The target was a VCBS repeat-containing protein from Xanthomonadaceae.

Target sequence: MTERFPLFRLPAVTDNPADEVAWSKEQSGNECLGTATADFDGDGANDWLLGLTAKEGTGALVVVALARAEKWELHKLSARPEGRSRLYVSAEDPGTYDNLFDGPYEPGEVSSFVCPHSVAVFGATQSSGVAYCFKAGEWQHAWISD

Starting antibody Fv, numbered sequentially along each chain: VH: QVQLQESGPGLVAPSQSLSITCTVSGFSLSYDDVNWVRQPPGKGLEWLGMIFSSGYTLYNSALKSRLSISKDNSKSQVFLKMNSLHTDDTARYYCARDEDFIMDYWGQGTTLTVSS VL: DIVLTQSPASLSASVGETVTITCRASGNVYKFFAWYQQKQGKSPQLLVYYASNLADGVPSRFSGSGSGTQYSLKINSLQPEDFGSYYCQHSFNFLYTFGGGTKLEIK

Here is the predicted structure of the unmutated complex.
Amino acid sequence: MTERFPLFRLPAVTDNPADEVAWSKEQSGNECLGTATADFDGDGANDWLLGLTAKEGTGALVVVALARAEKWELHKLSARPEGRSRLYVSAEDPGTYDNLFDGPYEPGEVSSFVCPHSVAVFGATQSSGVAYCFKAGEWQHAWISD
Amino acid sequence: QVQLQESGPGLVAPSQSLSITCTVSGFSLSYDDVNWVRQPPGKGLEWLGMIFSSGYTLYNSALKSRLSISKDNSKSQVFLKMNSLHTDDTARYYCARDEDFIMDYWGQGTTLTVSS
Amino acid sequence: DIVLTQSPASLSASVGETVTITCRASGNVYKFFAWYQQKQGKSPQLLVYYASNLADGVPSRFSGSGSGTQYSLKINSLQPEDFGSYYCQHSFNFLYTFGGGTKLEIK
Repeated sequence: MTERFPLFRLPAVTDNPADEVAWSKEQSGNECLGTATADFDGDGANDWLLGLTAKEGTGALVVVALARAEKWELHKLSARPEGRSRLYVSAEDPGTYDNLFDGPYEPGEVSSFVCPHSVAVFGATQSSGVAYCFKAGEWQHAWISD
Repeated sequence: QVQLQESGPGLVAPSQSLSITCTVSGFSLSYDDVNWVRQPPGKGLEWLGMIFSSGYTLYNSALKSRLSISKDNSKSQVFLKMNSLHTDDTARYYCARDEDFIMDYWGQGTTLTVSS
Repeated sequence: DIVLTQSPASLSASVGETVTITCRASGNVYKFFAWYQQKQGKSPQLLVYYASNLADGVPSRFSGSGSGTQYSLKINSLQPEDFGSYYCQHSFNFLYTFGGGTKLEIK
């Protein structure tokens, strides 16, 4: 398996995230801000949403690891190079997600999406969150209320 | 085989806008990220920004107000737009695939000249 | 922003010599560090990633090292095809910065 994030040791294709978070913190100095697991691409396999920060950096990175047979397919959803580490992540229910804003939209941002499987959500405490759906090989996202 | 190829207008007047297209093959924009880098004649490399597979964009802070990166996954194309061009924007512009915070495959680059 | 100071700016050496190019970061970059080679008239090519790993197809006479704020590229037994420019680059905190470059000329 080709490693795409040398700072992160991804979990095995299993449901035990705690060991991988502890290993990453020891090896790279990165701190995990949170984890969520769900089927984020609708294939029935357990996938991972990770919120990460650098040990001495102020930035945060949000990553989804999609399970593929015996490897992970990694997707960077967002990065906040100058933000403080107040990030949370969660897995949310399938359904319709309407964008809090009317536009203009950034790449991948839509006015509304219907997600037939679990939705990846992240944001800052007491602030608007962002919901992401992986559908037909593409990410769509919308800002949602906290 | 991974390939990237840039195409652009070649010559543009100051104060106008630039649009450069990066066409990729051998990998999917739905799964991989792309960087933009430029190199003025006889000078070093300057990172401009990148777009994630998710559509999220990051920019060089000194240029952020003038840059816009977008893509069309179905056409395998990434777009760089730059407004309010100066003669100092004369450079060779490259796109490159991002692999775990490194640029492992580069296009051949396209030259932009900004001159009245 | 973290600044990279690359030295020397230019370097002349003979075939068979060993050369070292250095790059100093203004803050810790935690081995988010790469080296690129650019031959005249060509695109940059990745040589080293994560400070010390050789990219595929790169000869073993190249080696990278370093941690924290100090990084080096070493070329043992210099060959004629090694002339060109070399750039260090960090990607720490999800932003990318290149060093000023080193032009390597073969005597």

All structures and binding effects described here, however plausible, were computed rather than measured.

What the light-chain N93H variant did to predicted binding, relative to the starting design, was reduce it sharply. In CDR-L3, N93 had hydrogen-bonded to the backbone of target G59 and P81 and rested against the proline. The histidine variant could not be docked reliably, so its contacts were unknown. The bulkier ring may have been unable to reproduce the amide's bonding geometry.

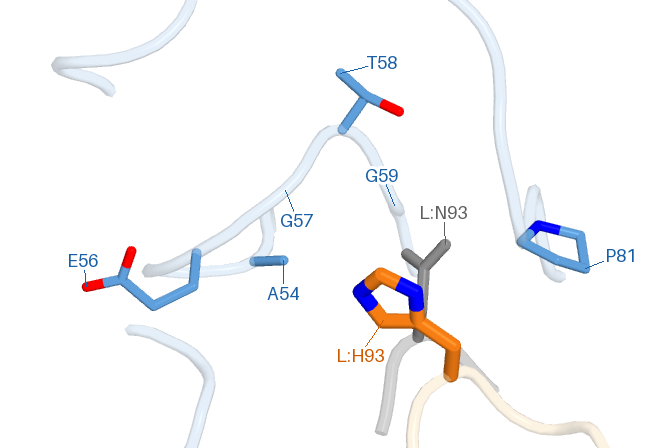
Light-chain N93H near target G57, T58, G59 and P81, with the old side chain gray, the new one orange and target residues blue. Only one of the repeated predictions is pictured each time, with dashes for its possible hydrogen bonds; the text follows the consensus of the predictions, so the two can differ.

For the heavy-chain Y56K variant, the interface was predicted to bind far worse. Y56, in CDR-H2, had lain along target strand residues L77, S78 and A79 and hydrogen-bonded to the A79 backbone. Lysine gave no dependable model of the complex. A flexible, charged chain was probably a poor substitute for a flat ring on this uncharged stretch.

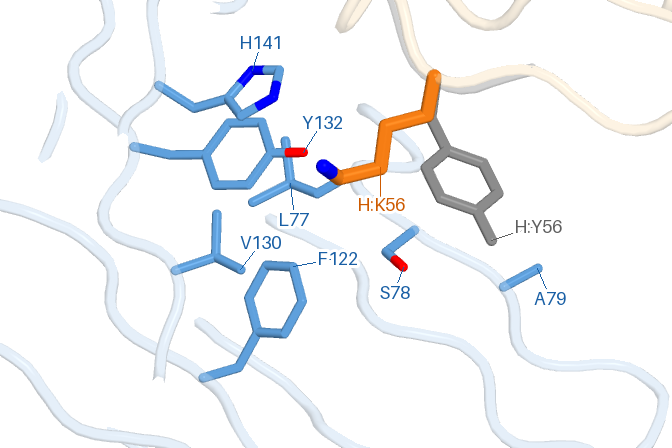
Heavy-chain Y56K, laid onto the earlier design's pose, near target L77, S78 and A79.

With heavy-chain Y31L/G55R, the predicted affinity rose. In CDR-H1, Y31 had touched target E73 and H75, whereas leucine touched only E73. In CDR-H2, G55 had grazed target P107, but arginine lay against P107 and G108 and formed a salt bridge with E138. Some contacts disappeared elsewhere, including the salt bridge from heavy-chain D100 to target R4. Arginine's reach and charge offered a plausible explanation, although neither edit was tested alone. This variant became the current lead.

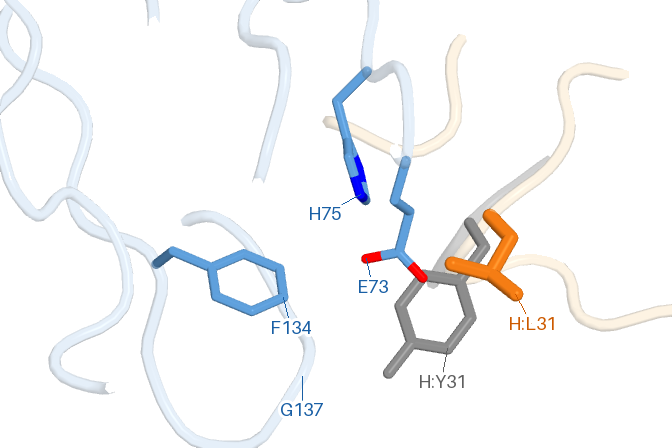
Heavy-chain Y31L near target E73 and H75.

Modelled binding, given heavy-chain F52W/light-chain F94H, dropped steeply. In CDR-H2, tryptophan kept the contacts of F52 with target K76 and S78, added L61 and L77, and lost A79. In CDR-L3, F94 had covered target G59, A60, L61 and A79, but histidine retained only L61. Light-chain N93 also lost its bond to the G59 backbone. A smaller, more polar ring may have suited this nonpolar patch poorly, though the tryptophan could also have been responsible.

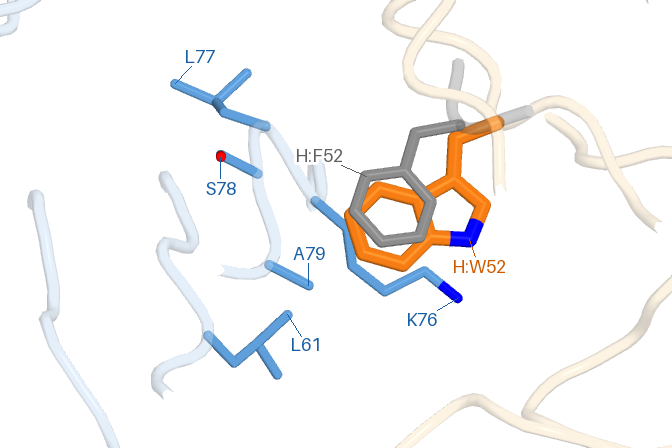
Heavy-chain F52W near target L61, K76, L77, S78 and A79.

The light-chain F32Y change helped predicted binding. F32, in CDR-L1, had packed against target L7, whereas tyrosine made no lasting contact with the target. Meanwhile, heavy-chain F101 in CDR-H3 picked up target F8. The benefit may have been indirect, since the contacts at the edited position did not explain it. The edit was carried into the current lead.

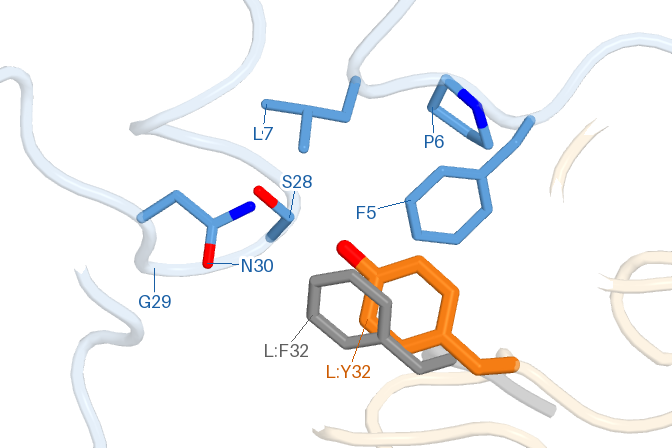
Light-chain F32Y near target F5, P6, L7 and N30.

What the heavy-chain F52W/light-chain Y32F variant did to computed binding, relative to the current lead, was reduce it. Tryptophan added target L61, L77 and S78 to the K76 and A79 already touched by F52, and the restored light-chain phenylalanine met target P6 and L7. However, heavy-chain F101 exchanged target F8 for P6, and light-chain Y30 no longer packed against target E56. Broader contact at the edited sites thus brought no advantage. Because Y32F undid an earlier gain, the decline could not be assigned to tryptophan alone.

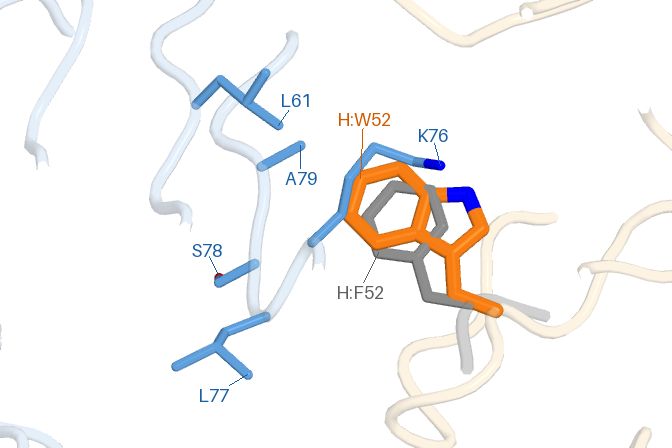
Heavy-chain F52W beside target L61 and the strand from K76 to A79.

For the heavy-chain Y56L/light-chain F92E variant, the interface was expected to bind much worse. Leucine kept only target S78 of the three strand residues that Y56 had covered, and the hydrogen bond to the A79 backbone vanished. In CDR-L3, F92 had only brushed target E56, while glutamate hydrogen-bonded to the side chain and backbone of target T58. These new bonds evidently did not compensate. Loss of the tyrosine was a likely cause, given the lysine result, but placing an acid near E56 may also have been costly.

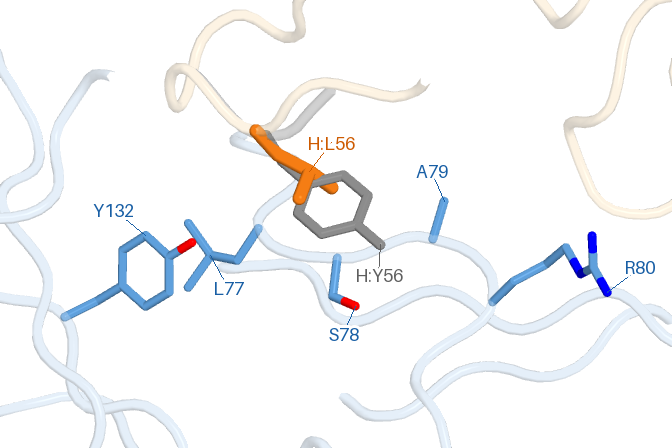
Heavy-chain Y56L near target L77, S78 and A79.

With light-chain Y32F/Y49L/F92M, the modelled affinity rose. Where Y32 had lacked a stable contact, phenylalanine now nestled against target L7, F8, N30 and A54. Methionine also packed against A54, in place of the faint contact between F92 and target E56. Framework position 49 made no persistent target contact as either residue. Elsewhere, heavy-chain D98 gained a salt bridge to target K76, heavy-chain F52 reached target L77, and light-chain N28 hydrogen-bonded to E56, although light-chain N93 lost its bond to the target P81 backbone.

Flexible methionine may have let the neighbouring loops settle more closely, but no edit could be credited individually. Since tyrosine had earlier outperformed phenylalanine at position 32, the preference there appeared to depend on its surroundings. All three edits entered the current lead.

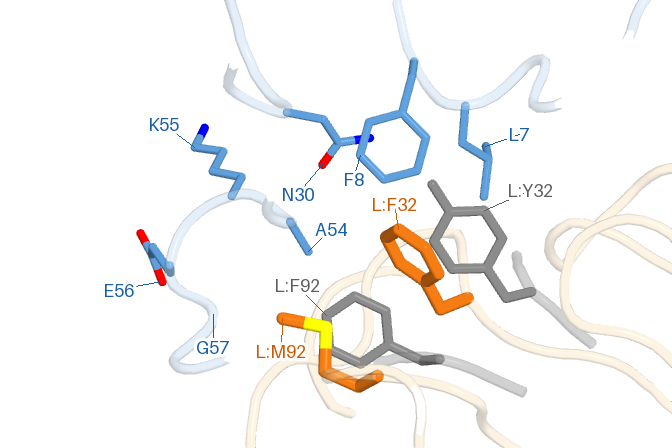
Light-chain Y32F and F92M near target L7, F8, N30, A54 and E56.

Predicted binding, given heavy-chain R55H/light-chain N93S/F94Y, dropped greatly. Histidine still touched target P107 and G108 but lacked arginine's salt bridge to E138. N93 had by now settled along target G57, T58 and G59, bonding to the backbone of the latter two and to the T58 side chain. The shorter serine merely touched target P81. Tyrosine preserved the contacts of F94 with target F8, G59, A60, L61 and A79. The lost polar interactions were therefore the likelier cause, although a cost from the added hydroxyl could not be excluded.

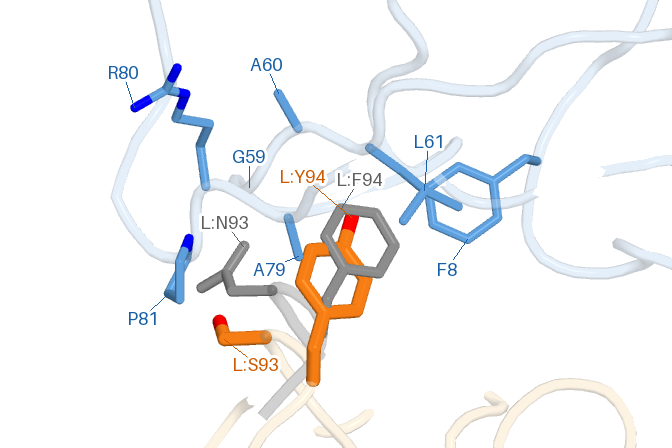
Light-chain F94Y and N93S near target F8, G59, A60, L61, A79 and P81.

The heavy-chain S54Q/T57R/light-chain K31L change hurt computed binding badly. In CDR-H2, glutamine kept the packing of S54 against target L77 and W139 but traded a hydrogen bond to the K76 backbone for one to H75. Unlike T57, arginine engaged the target, forming a salt bridge with E106 and touching P107, while neighbouring heavy-chain R55 lost its packing on P107 and G108. In CDR-L1, leucine gave up the contact between K31 and target L7. The two larger CDR-H2 side chains may have displaced existing interactions, and an extra salt bridge did not rescue the combination.

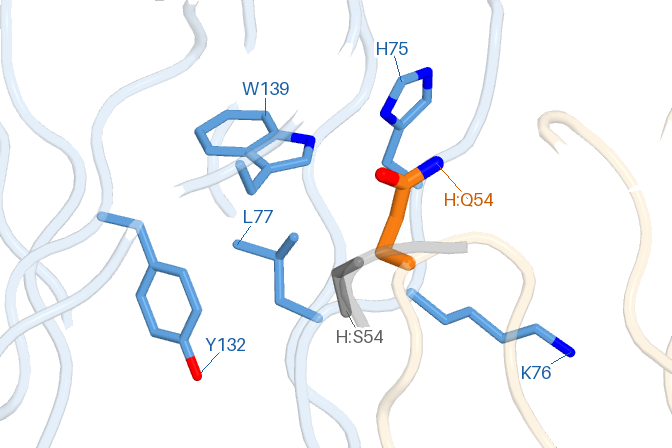
Heavy-chain S54Q near target H75, K76, L77 and W139.

What the heavy-chain D98T variant did to predicted binding, relative to the current lead, was reduce it. The CDR-H3 aspartate had formed a salt bridge with target K76, whereas neutral threonine found no regular partner on the target. In the same loop, D100 lost its salt bridge to target R4, and F101 lost target F8 while gaining K76. This single edit suggested that the negative charge both complemented the lysine and helped position the loop.

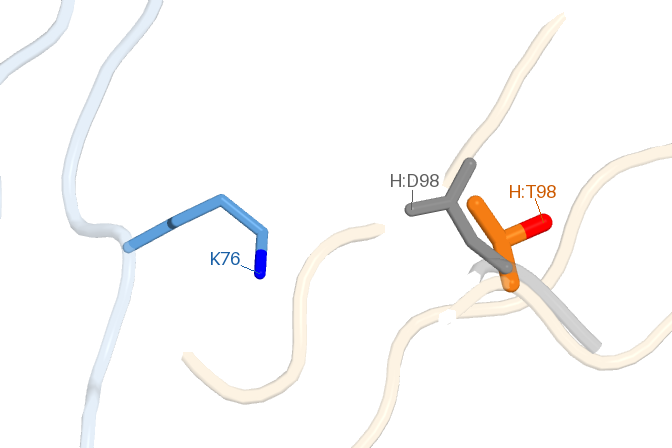
Heavy-chain D98T near target K76.

For the heavy-chain F52S/F101H/light-chain N93Q variant, the interface was predicted to bind far worse. F52 had spanned target K76 to A79, F101 had packed against target F5, F8 and L61, and N93 had bonded to target T58 and G59. No trustworthy binding arrangement emerged after the edits. Replacing two hydrophobic rings with polar groups while lengthening the amide probably disturbed several anchors at once, and their separate costs remained unknown.

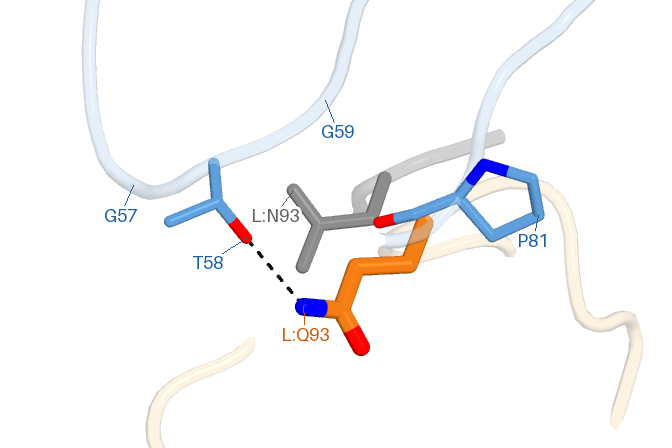
Light-chain N93Q near target G57, T58, G59 and P81.

With heavy-chain F52L/Y56L, the expected affinity fell markedly. The two CDR-H2 rings had together covered target K76 to A79, with Y56 also bonding to the A79 backbone. The double leucine variant could not be placed on the target with any certainty. Hydrophobicity alone thus seemed insufficient here, perhaps because branched side chains could not lie along the strand as flat rings did.

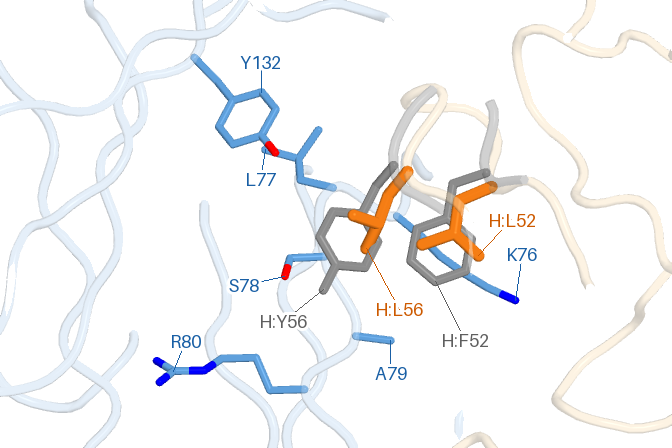
Heavy-chain Y56L and F52L near target K76, L77, S78 and A79.

Computed binding, given heavy-chain L31R/F101Y, dropped sharply. Arginine touched target E73, as leucine had, without forming a salt bridge. Tyrosine kept the contact of F101 with target F5 and gained P6, but left F8 and L61. Heavy-chain F52 also lost target L77 and S78, and the bridge from heavy-chain D98 to target K76 broke. The hydroxyl may have been poorly accommodated among hydrophobic residues, though the arginine's contribution was not separated.

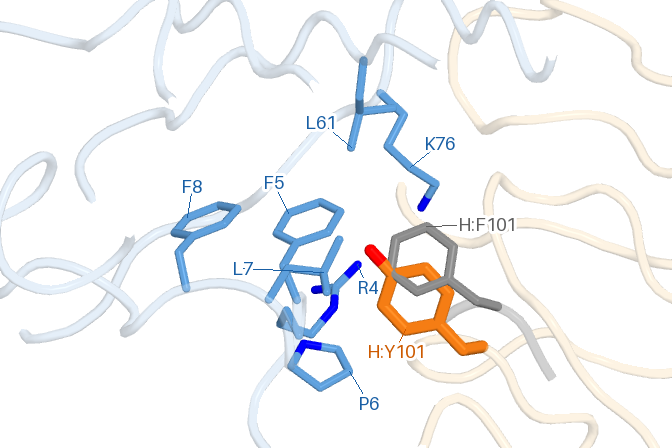
Heavy-chain F101Y near target F5, P6, F8 and L61.

The light-chain N93G change hurt predicted binding severely. Glycine only skimmed target T58 and P81, and the asparagine's hydrogen bonds to T58 and G59 were gone. Light-chain Y30 and M92 gained contact with target G57, but heavy-chain D98 again lost its bridge to target K76. Together with the histidine result, this suggested that asparagine's particular size and bonding geometry held CDR-L3 against the target loop.

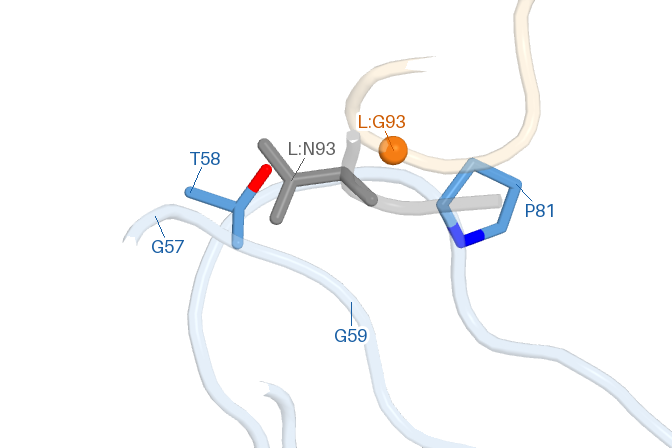
Light-chain N93G near target G57, T58, G59 and P81.

The best design overall carried heavy-chain Y31L/G55R and light-chain Y49L/F92M, with light-chain position 32 returned to phenylalanine. It had a confidently modelled interface and was predicted to bind far better than the starting design.

Final sequence: VH: QVQLQESGPGLVAPSQSLSITCTVSGFSLSLDDVNWVRQPPGKGLEWLGMIFSSRYTLYNSALKSRLSISKDNSKSQVFLKMNSLHTDDTARYYCARDEDFIMDYWGQGTTLTVSS VL: DIVLTQSPASLSASVGETVTITCRASGNVYKFFAWYQQKQGKSPQLLVLYASNLADGVPSRFSGSGSGTQYSLKINSLQPEDFGSYYCQHSMNFLYTFGGGTKLEIK

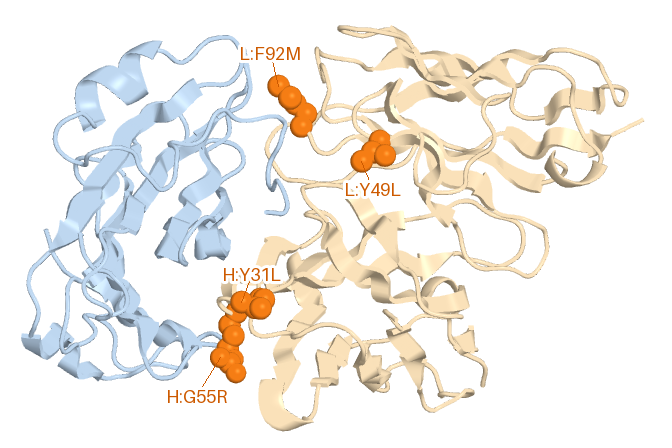
The whole final complex, with the target pale blue, the binder pale orange and side chains that differ from the start shown as orange spheres.

The predictions favored a binder that covered the target's K76 to A79 strand with the aromatic rings of heavy-chain F52 and Y56, and held target T58 and G59 with the compact amide of light-chain N93. They also favored an acid at heavy-chain 98, joining heavy-chain D33 opposite target K76. Single edits supported the choices at 56, 93 and 98 most directly.

Evidence from combined edits favored phenylalanines at heavy-chain 101 and light-chain 94 against target F8 and L61, a small serine at heavy-chain 54, and arginine at heavy-chain 55 reaching target E138. Methionine at light-chain 92 suited target A54 alongside light-chain F32, although the preferred ring at position 32 varied with context. The predictions argued against replacing light-chain N93, removing the charge of heavy-chain D98, resizing the CDR-H2 rings, making the hydrophobic anchors more polar, or adding new contacts at the expense of established ones.